The target is a DUF177 domain-containing protein from Bacteroidota.

Target sequence: MTHRREFEIAFVGLKPGVHEYLYEVNDSFFEEFGEQDFRKTGATVRLFLEKNTGFMRLRFEVGGKTEVTCDRCASELPLQLFDEFNLTVKMVEDPETMNDQEEDPDVYYIGRGESHLDVKNWIYEFVSLSIPMQKTCEFENMDGPHCSPDARRLLNDMRPVEGPKENPLWKGLEKFRDLEGEENN

Starting binder sequence: SEEIREMIETFEKLMRYYLRKAFLIARQKGNKELVEEYLKKAFELKKILKELAEEIIEEIEEEERRRQ

A model of the two together, with the target as the first chain:
């Protein structure tokens, strides 16, 4: 089980400017979010927190590797992770109202009385989003094709229908909501 | 083709946007039905992206057959 304080940043005492944090997450990190359609994960997330008066800019750089199942042939695909996510955290009087009204997913509000910022769920989100949604040998920039045309044709004929509720991201989002209710509300 | 690649890039950006909205609303303890709506939109785009990827793969395989 991941310690909750591991992903908390005590930002109140930070000087203006950029502060760097490093998070290494593996399969055990993802256990509390449910079963994933990736495995053997060794992800590194570098967080650059820019402390400003009244707001913070966060840049998450995702790197590392994981393993997925090819959507066409069911073979194992090693993937390199390489992505970047930016968001702005603003300190306001009524963060609940401001968050309910905000259309930009890259803007988040917290109360002016807050002293800690929990980045755990963002790390889960951004590592998950850095994995391509189309996981095929040809499309993932793997060294050469790994799917045979014959196996691909057979698997296409046998492939089950995938629904949204069967996708691990759906299960993760449900647990995401439950975890948020327990921590810093 | 370049048109298919452009469509893929556009739909990938839109799919990422829908997923980011779903995570945002879930974090805010927002309407569960709205989270489901954004997820459905993202998964519909995933199906379209799969079809477009199949078209690119077929183009590559056709060109390889012509060169032989």
């Amino acid at each position: 089980m991941t310690h909750r304080r591991e992903f908390e940043i005590a930002f109140v005492g930070l000087k203006p400017g950029v502060h760097e944090y490093l998070y290494e997450v593996n399969d055990s990190f993802f256990e509390e979010f449910g079963e994933q359609d990736f495995r053997k994960t060794g992800a590194t997330v570098r967080l650059f927190l820019e402390k400003n008066t009244g707001f913070m800019r966060l840049r998450f750089e995702v790197g590392g590797k994981t393993e997925v199942t090819c959507d066409r042939c069911a073979s194992e695909l090693p993937l390199q992770l390489f992505d970047e996510f930016n968001l702005t955290v603003k300190m306001v009087e009524d963060p609940e109202t401001m968050n309910d009204q905000e259309e930009d997913p890259d803007v988040y509000y917290i109360g002016r009385g807050e002293s800690h910022l929990d980045v755990k769920n963002w790390i889960y989100e951004f590592v998950s989003l850095s994995i391509p949604m189309q996981k095929t040998c040809e499309f993932e920039n793997m060294d050469g094709p790994h799917c045979s045309p014959d196996a691909r044709r057979l698997l296409n004929d046998m492939r089950p229908v995938e629904g949204p509720k069967e996708n691990p991201l759906w299960k993760g989002l449900e647990k995401f909501r439950d975890l948020e209710g327990e921590e810093n509300n | 083709s370049e048109e298919i690649r452009e469509m893929i890039e556009t739909f990938e950006k839109l799919m990422r946007y829908y997923l980011r909205k779903a995570f945002l609303i879930a974090r805010q303890k927002g309407n569960k039905e709205l989270v489901e709506e954004y997820l459905k939109k993202a998964f519909e785009l995933k199906k379209i992206l799969k079809e477009l990827a199949e078209e690119i793969i077929e183009e590559i395989e056709e060109e390889e057959r012509r060169r032989q």

All structures and effects on binding described here are computed predictions, not measurements.

The first design gives the binder phenylalanine in place of Glu12, glutamine in place of Arg16 and leucine in place of Phe43. Glu12 has no stable partner, Arg16 pairs with the target's Asp83 and lies against Phe85, and Phe43 meets the target's Pro164 and Asn167. This variant should bind far less tightly than the starting design, which remains the working design. No reliable binding mode emerges. Losing the arginine's salt bridge may contribute, but the changes cannot be separated.

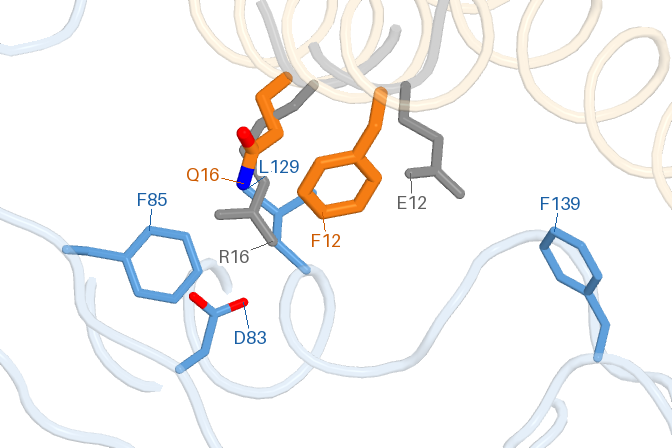
Glutamine in place of Arg16 and phenylalanine in place of Glu12, overlaid on the earlier pose near the target's Asp83 and Phe85, with old side chains gray, new ones orange and target residues blue. Only one of the repeated predictions is pictured each time, with dashes for its possible hydrogen bonds; the description keeps to bonds found in a majority of the models.

Next come glutamine in place of Leu24, which rests on the target's Pro105, and isoleucine in place of Leu49, which touches its Gln134. The pair appears to improve predicted binding, and both enter the working design. Ile49 keeps the same partner, while Gln24 retains the proline and adds hydrogen bonds to the backbone of Glu102 and Asp104. An amide probably suits this polar loop better than a purely hydrophobic side chain.

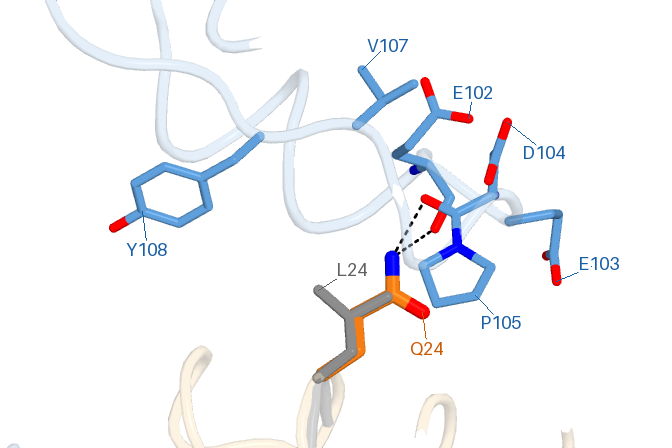
Glutamine in place of Leu24, beside the target's Glu102, Asp104 and Pro105.

Proline in place of Leu19 is combined with asparagine in place of Glu36. Leu19, in the binder's first helix, lies against the target's Leu129 and Leu169, and Glu36, in the second, against Trp170. The predicted outcome is a large loss, and both are discarded. The complex has no dependable pose, plausibly because proline, lacking a backbone amide hydrogen, disrupts the helix at a hydrophobic contact.

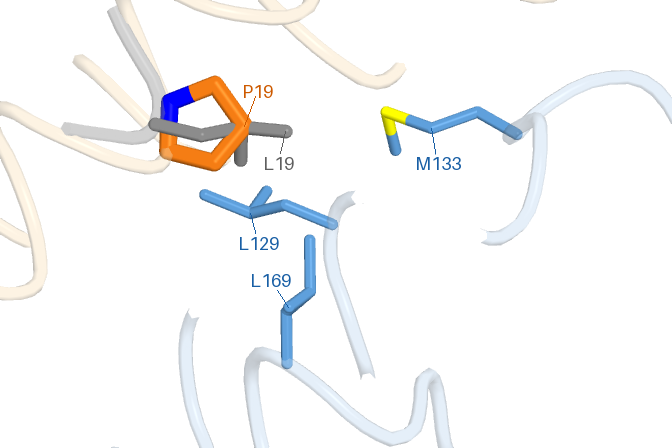
Proline in place of Leu19, near the target's Leu129, Met133 and Leu169.

Another design has arginine in place of Gln28, phenylalanine in place of Leu39 and aspartate in place of Glu54. The old residues contact, respectively, the target's Asn99, its Trp170 and Leu173, and its Arg72. This variant should bind more tightly, and it becomes the working design. Arg28 hydrogen-bonds to the backbone of Asn99, and Asp54 preserves the salt bridge to Arg72. Phe39 keeps leucine's partners and also reaches Pro164, Asn167 and Leu169, suggesting that a ring fills this largely hydrophobic patch more completely.

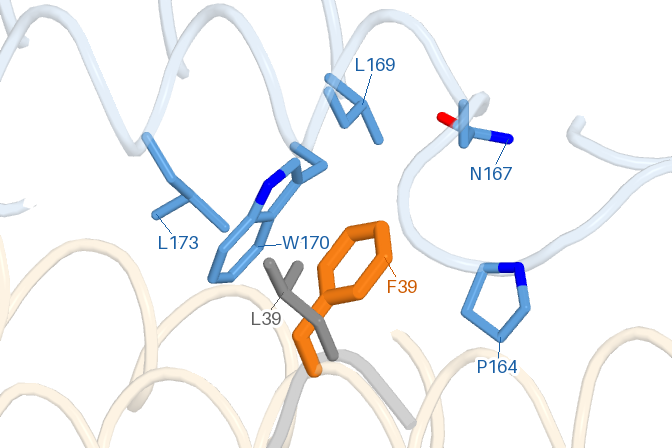
Phenylalanine in place of Leu39, among the target's Pro164, Asn167, Leu169, Trp170 and Leu173.

Glutamine in place of Ala26, which sits against the target's Arg177, is then tried with leucine in place of Phe39, the ring beside Trp170 and Leu173. These changes appear to impair computed binding and are dropped. The binder shifts, neither new residue holds a steady contact, and its Gly30 loses a backbone hydrogen bond to Arg177. Leucine made contacts here in the starting design, so crowding by the larger Gln26 may share responsibility.

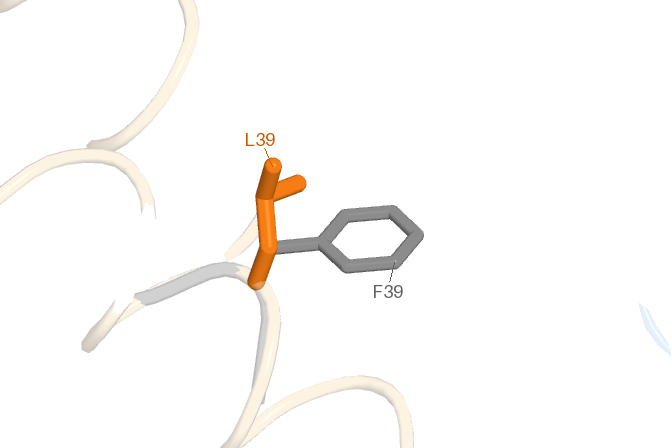
Leucine in place of Phe39, with the old binder overlaid on the new pose and no target residue near enough to draw.

The following design carries phenylalanine in place of Tyr17, tyrosine in place of Arg20 and alanine in place of Lys50. Tyr17 touches the target's Pro105, and Lys50 lies by Gln134 and the like-charged Arg159. Arg20 bridges to Asp106 and Glu125, hydrogen-bonds to the backbone of Pro105 and lies along Phe126 and Leu129. The modelled result is a large loss, so the working design stands. Phe17 leaves the proline, and the backbone of Ala50 bonds to Arg72. Tyr20 keeps much of the packing and hydrogen-bonds to Asp106, but forfeits the salt bridges, a likely cost between acidic residues.

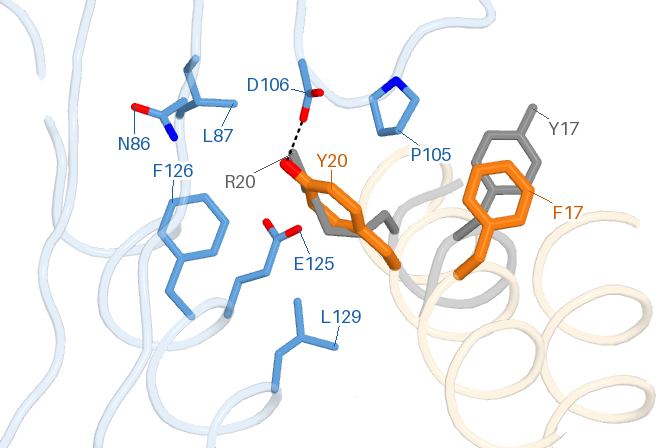
Tyrosine in place of Arg20 and phenylalanine in place of Tyr17, near the target's Pro105, Asp106 and Glu125.

Glutamine in place of Met15, a neighbor of the target's Met133, accompanies isoleucine in place of Val35, which only grazes Trp170 and Arg177. The variant is expected to bind more tightly, and both changes are kept. Gln15 stays on Met133 and adds a hydrogen bond to Gln134, while Ile35 settles against Trp170, Leu173 and Arg177. The new polar bond and the isoleucine's longer reach could each contribute.

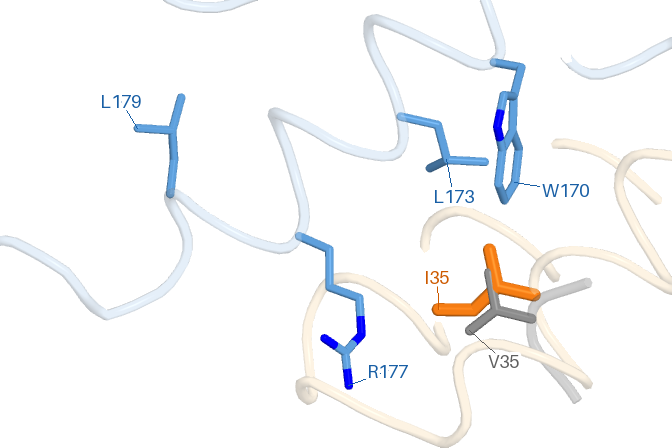
Isoleucine in place of Val35, beside the target's Trp170, Leu173 and Arg177.

Aspartate in place of Glu12, which brushes the target's Gln134 and Phe139, is paired with tyrosine in place of Arg20, the partner of Asp106 and Glu125. The combination appears to impair predicted binding severely and is set aside. Asp12 remains peripheral. Tyr20 hydrogen-bonds to Asp106 and the Pro105 backbone but forms no salt bridge, and the binder's Arg16 and Tyr17 lose packing contacts. Both designs containing Tyr20 fare poorly, which points to a need for positive charge, although neither isolates it.

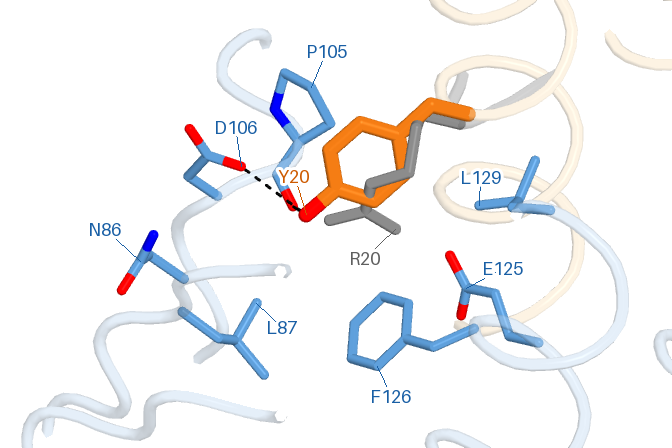
Tyrosine in place of Arg20, among the target's Pro105, Asp106, Glu125 and Phe126.

The next changes are glutamate in place of Lys21 and asparagine in place of Phe23. Lys21 pairs with the target's Glu103, while Phe23 nestles among Tyr124, Glu125, Leu169, Leu173 and Phe176. The predicted effect on engagement is a large loss, and neither is retained. No credible pose is found. Either change could explain this, since one sets an acid beside an acidic loop and the other puts a small polar group into a hydrophobic pocket.

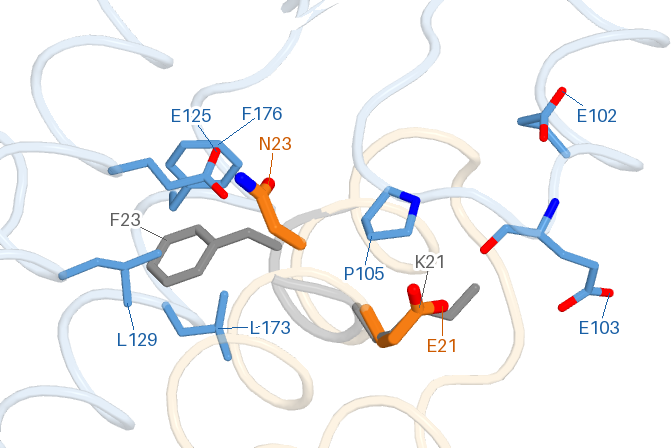
Asparagine in place of Phe23 and glutamate in place of Lys21, overlaid on the earlier pose near the target's Glu103, Leu173 and Phe176.

Valine in place of the peripheral Glu12 is tested with lysine in place of Arg27. The arginine lies against the target's Tyr108, Trp122 and Phe176 and forms salt bridges with Glu125 and Glu180. This variant should bind about as well as the working design, which is left unchanged. Val12 remains marginal, and Lys27 loses Glu125 but keeps the aromatic contacts and the bridge to Glu180. Either long, positively charged side chain seems adequate.

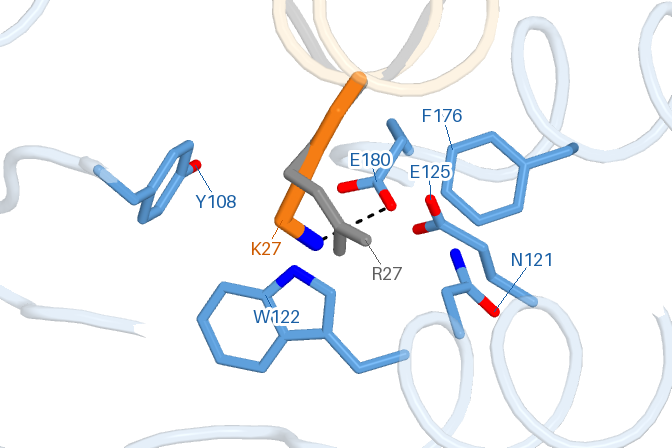
Lysine in place of Arg27, near the target's Tyr108, Trp122, Phe176 and Glu180.

A further design has serine in place of Lys29, a loop residue hydrogen-bonded to the target's Arg177 and Glu180, and phenylalanine in place of Lys40, which touches Pro164. These appear to have little effect on predicted binding and are not adopted. Ser29 hardly reaches Arg177, while Phe40 meets both Pro164 and Lys165. Added packing may offset the lost bonds, or both positions may matter little.

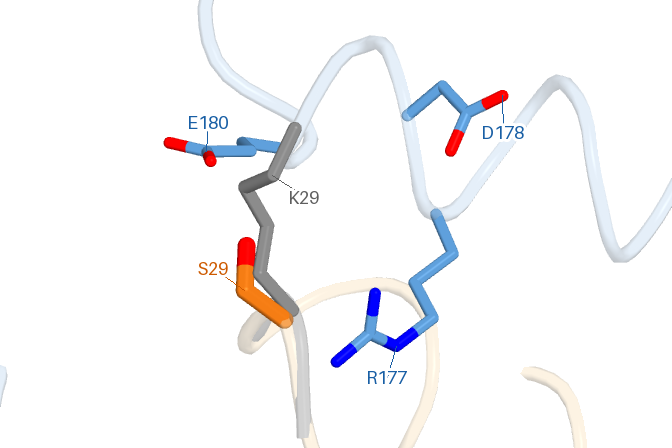
Serine in place of Lys29, beside the target's Arg177, Asp178 and Glu180.

Arginine in place of Lys40, again at the target's Pro164, comes with leucine in place of Ile57, which contacts Arg72 and Glu138. The computed outcome is essentially no change, and the working design stays. Arg40 keeps the proline but approaches the like-charged Lys165, and Leu57 trades Glu138 for Arg152. Both changes conserve side-chain character, which probably explains the tolerance.

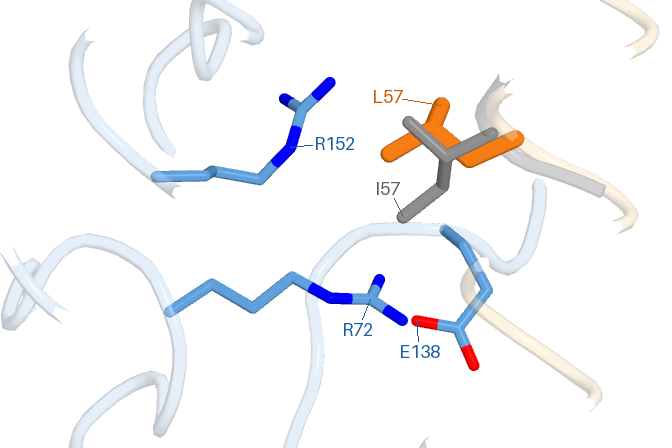
Leucine in place of Ile57, near the target's Arg72, Glu138 and Arg152.

Lysine in place of Gln15 is combined with leucine in place of Phe23. Gln15 contacts the target's Met133 and Gln134, and Phe23 occupies the pocket lined by Tyr124, Leu173 and Phe176. The variant is predicted to bind far less tightly and is not pursued. As with Asn23, no trustworthy pose appears. Hydrophobicity alone may be insufficient without the ring's size and shape, though Lys15 could also be responsible.

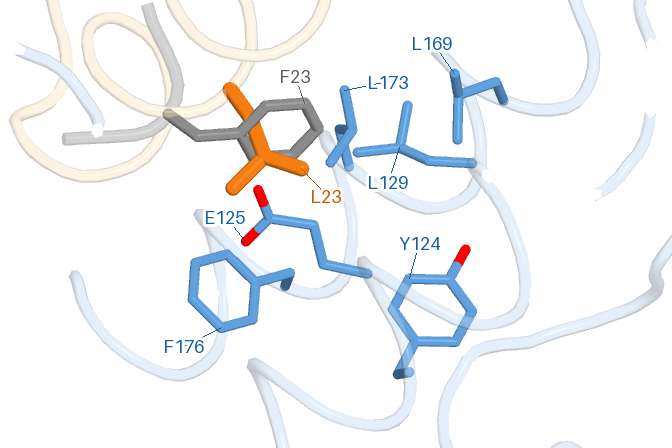
Leucine in place of Phe23, among the target's Tyr124, Leu169, Leu173 and Phe176.

Leucine in place of Phe43 returns, now with alanine in place of Ile60. Phe43 lies along the target's Glu162, Gly163, Pro164 and Asn167, whereas Ile60 just skims Glu138. The pair appears to leave predicted binding about the same and is not carried forward. Leu43 moves onto Met133, and Ala60 has no lasting contact. This ring therefore seems dispensable, which hints that the first design's loss arose at position 12 or 16.

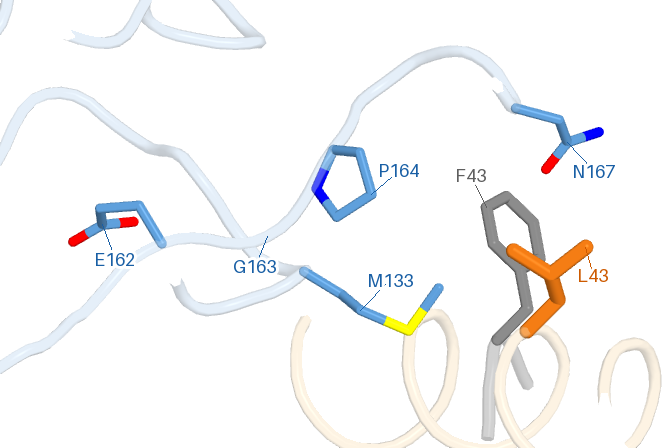
Leucine in place of Phe43, near the target's Met133, Pro164 and Asn167.

Another design introduces leucine in place of Arg27, valine in place of Phe43 and methionine in place of Ile57. The old residues contact, respectively, the target's aromatic cluster and acids around Trp122, its Pro164 loop, and its Arg72 and Glu138. The predicted outcome is a large loss, and the working design is retained. Leu27 touches only Asn121 and Phe176, Val43 scarcely reaches Met133, and Met57 keeps only Glu138. Since lysine is tolerated at 27, lost charge and reach there are a plausible cause, alongside thinner packing at 43.

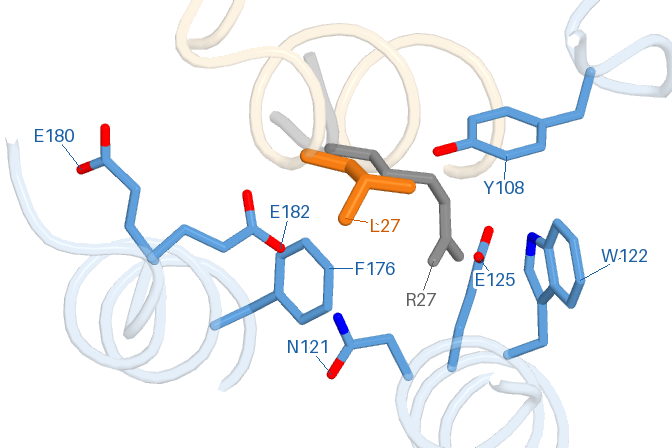
Leucine in place of Arg27, near the target's Trp122, Glu125, Phe176 and Glu180.

The best design overall thus carries Gln15, Gln24, Arg28, Ile35, Phe39, Ile49 and Asp54. It is predicted to bind far better than the starting design, with a confidently modelled interface.

Final binder sequence: SEEIREMIETFEKLQRYYLRKAFQIARRKGNKELIEEYFKKAFELKKIIKELADEIIEEIEEEERRRQ

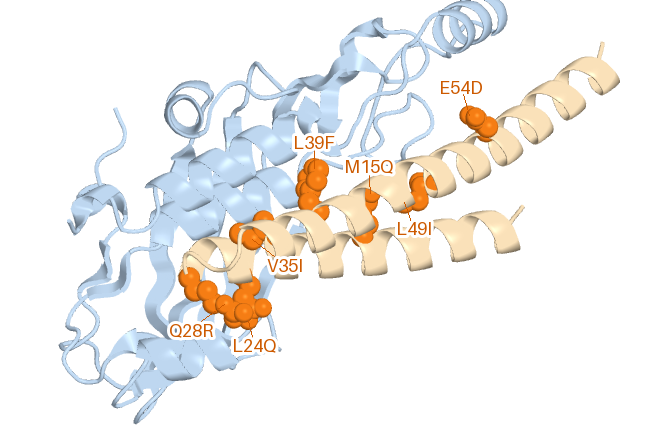
The final complex, with the target pale blue, the binder pale orange and side chains that differ from the start as orange spheres.

For this target, the predictions favor a hydrophobic center flanked by positive charge, although the evidence comes from combined changes. At the center, the binder's Leu19, Phe23, Ile35 and Phe39 cover the surface around the target's Leu169, Trp170 and Leu173, with rings preferred at 23 and 39. Around it, the binder's Arg16, Arg20 and Lys21 meet the target's acids, as does arginine or lysine at 27. Glutamines at 15 and 24 supply hydrogen bonds while preserving packing, and positions 29, 40, 57 and 60 tolerate some variation, as does 43 with leucine. The predictions argue against proline in the first helix, smaller residues at 23, added bulk at 26, and removing or reversing the positive charges at 16, 20, 21 and 27.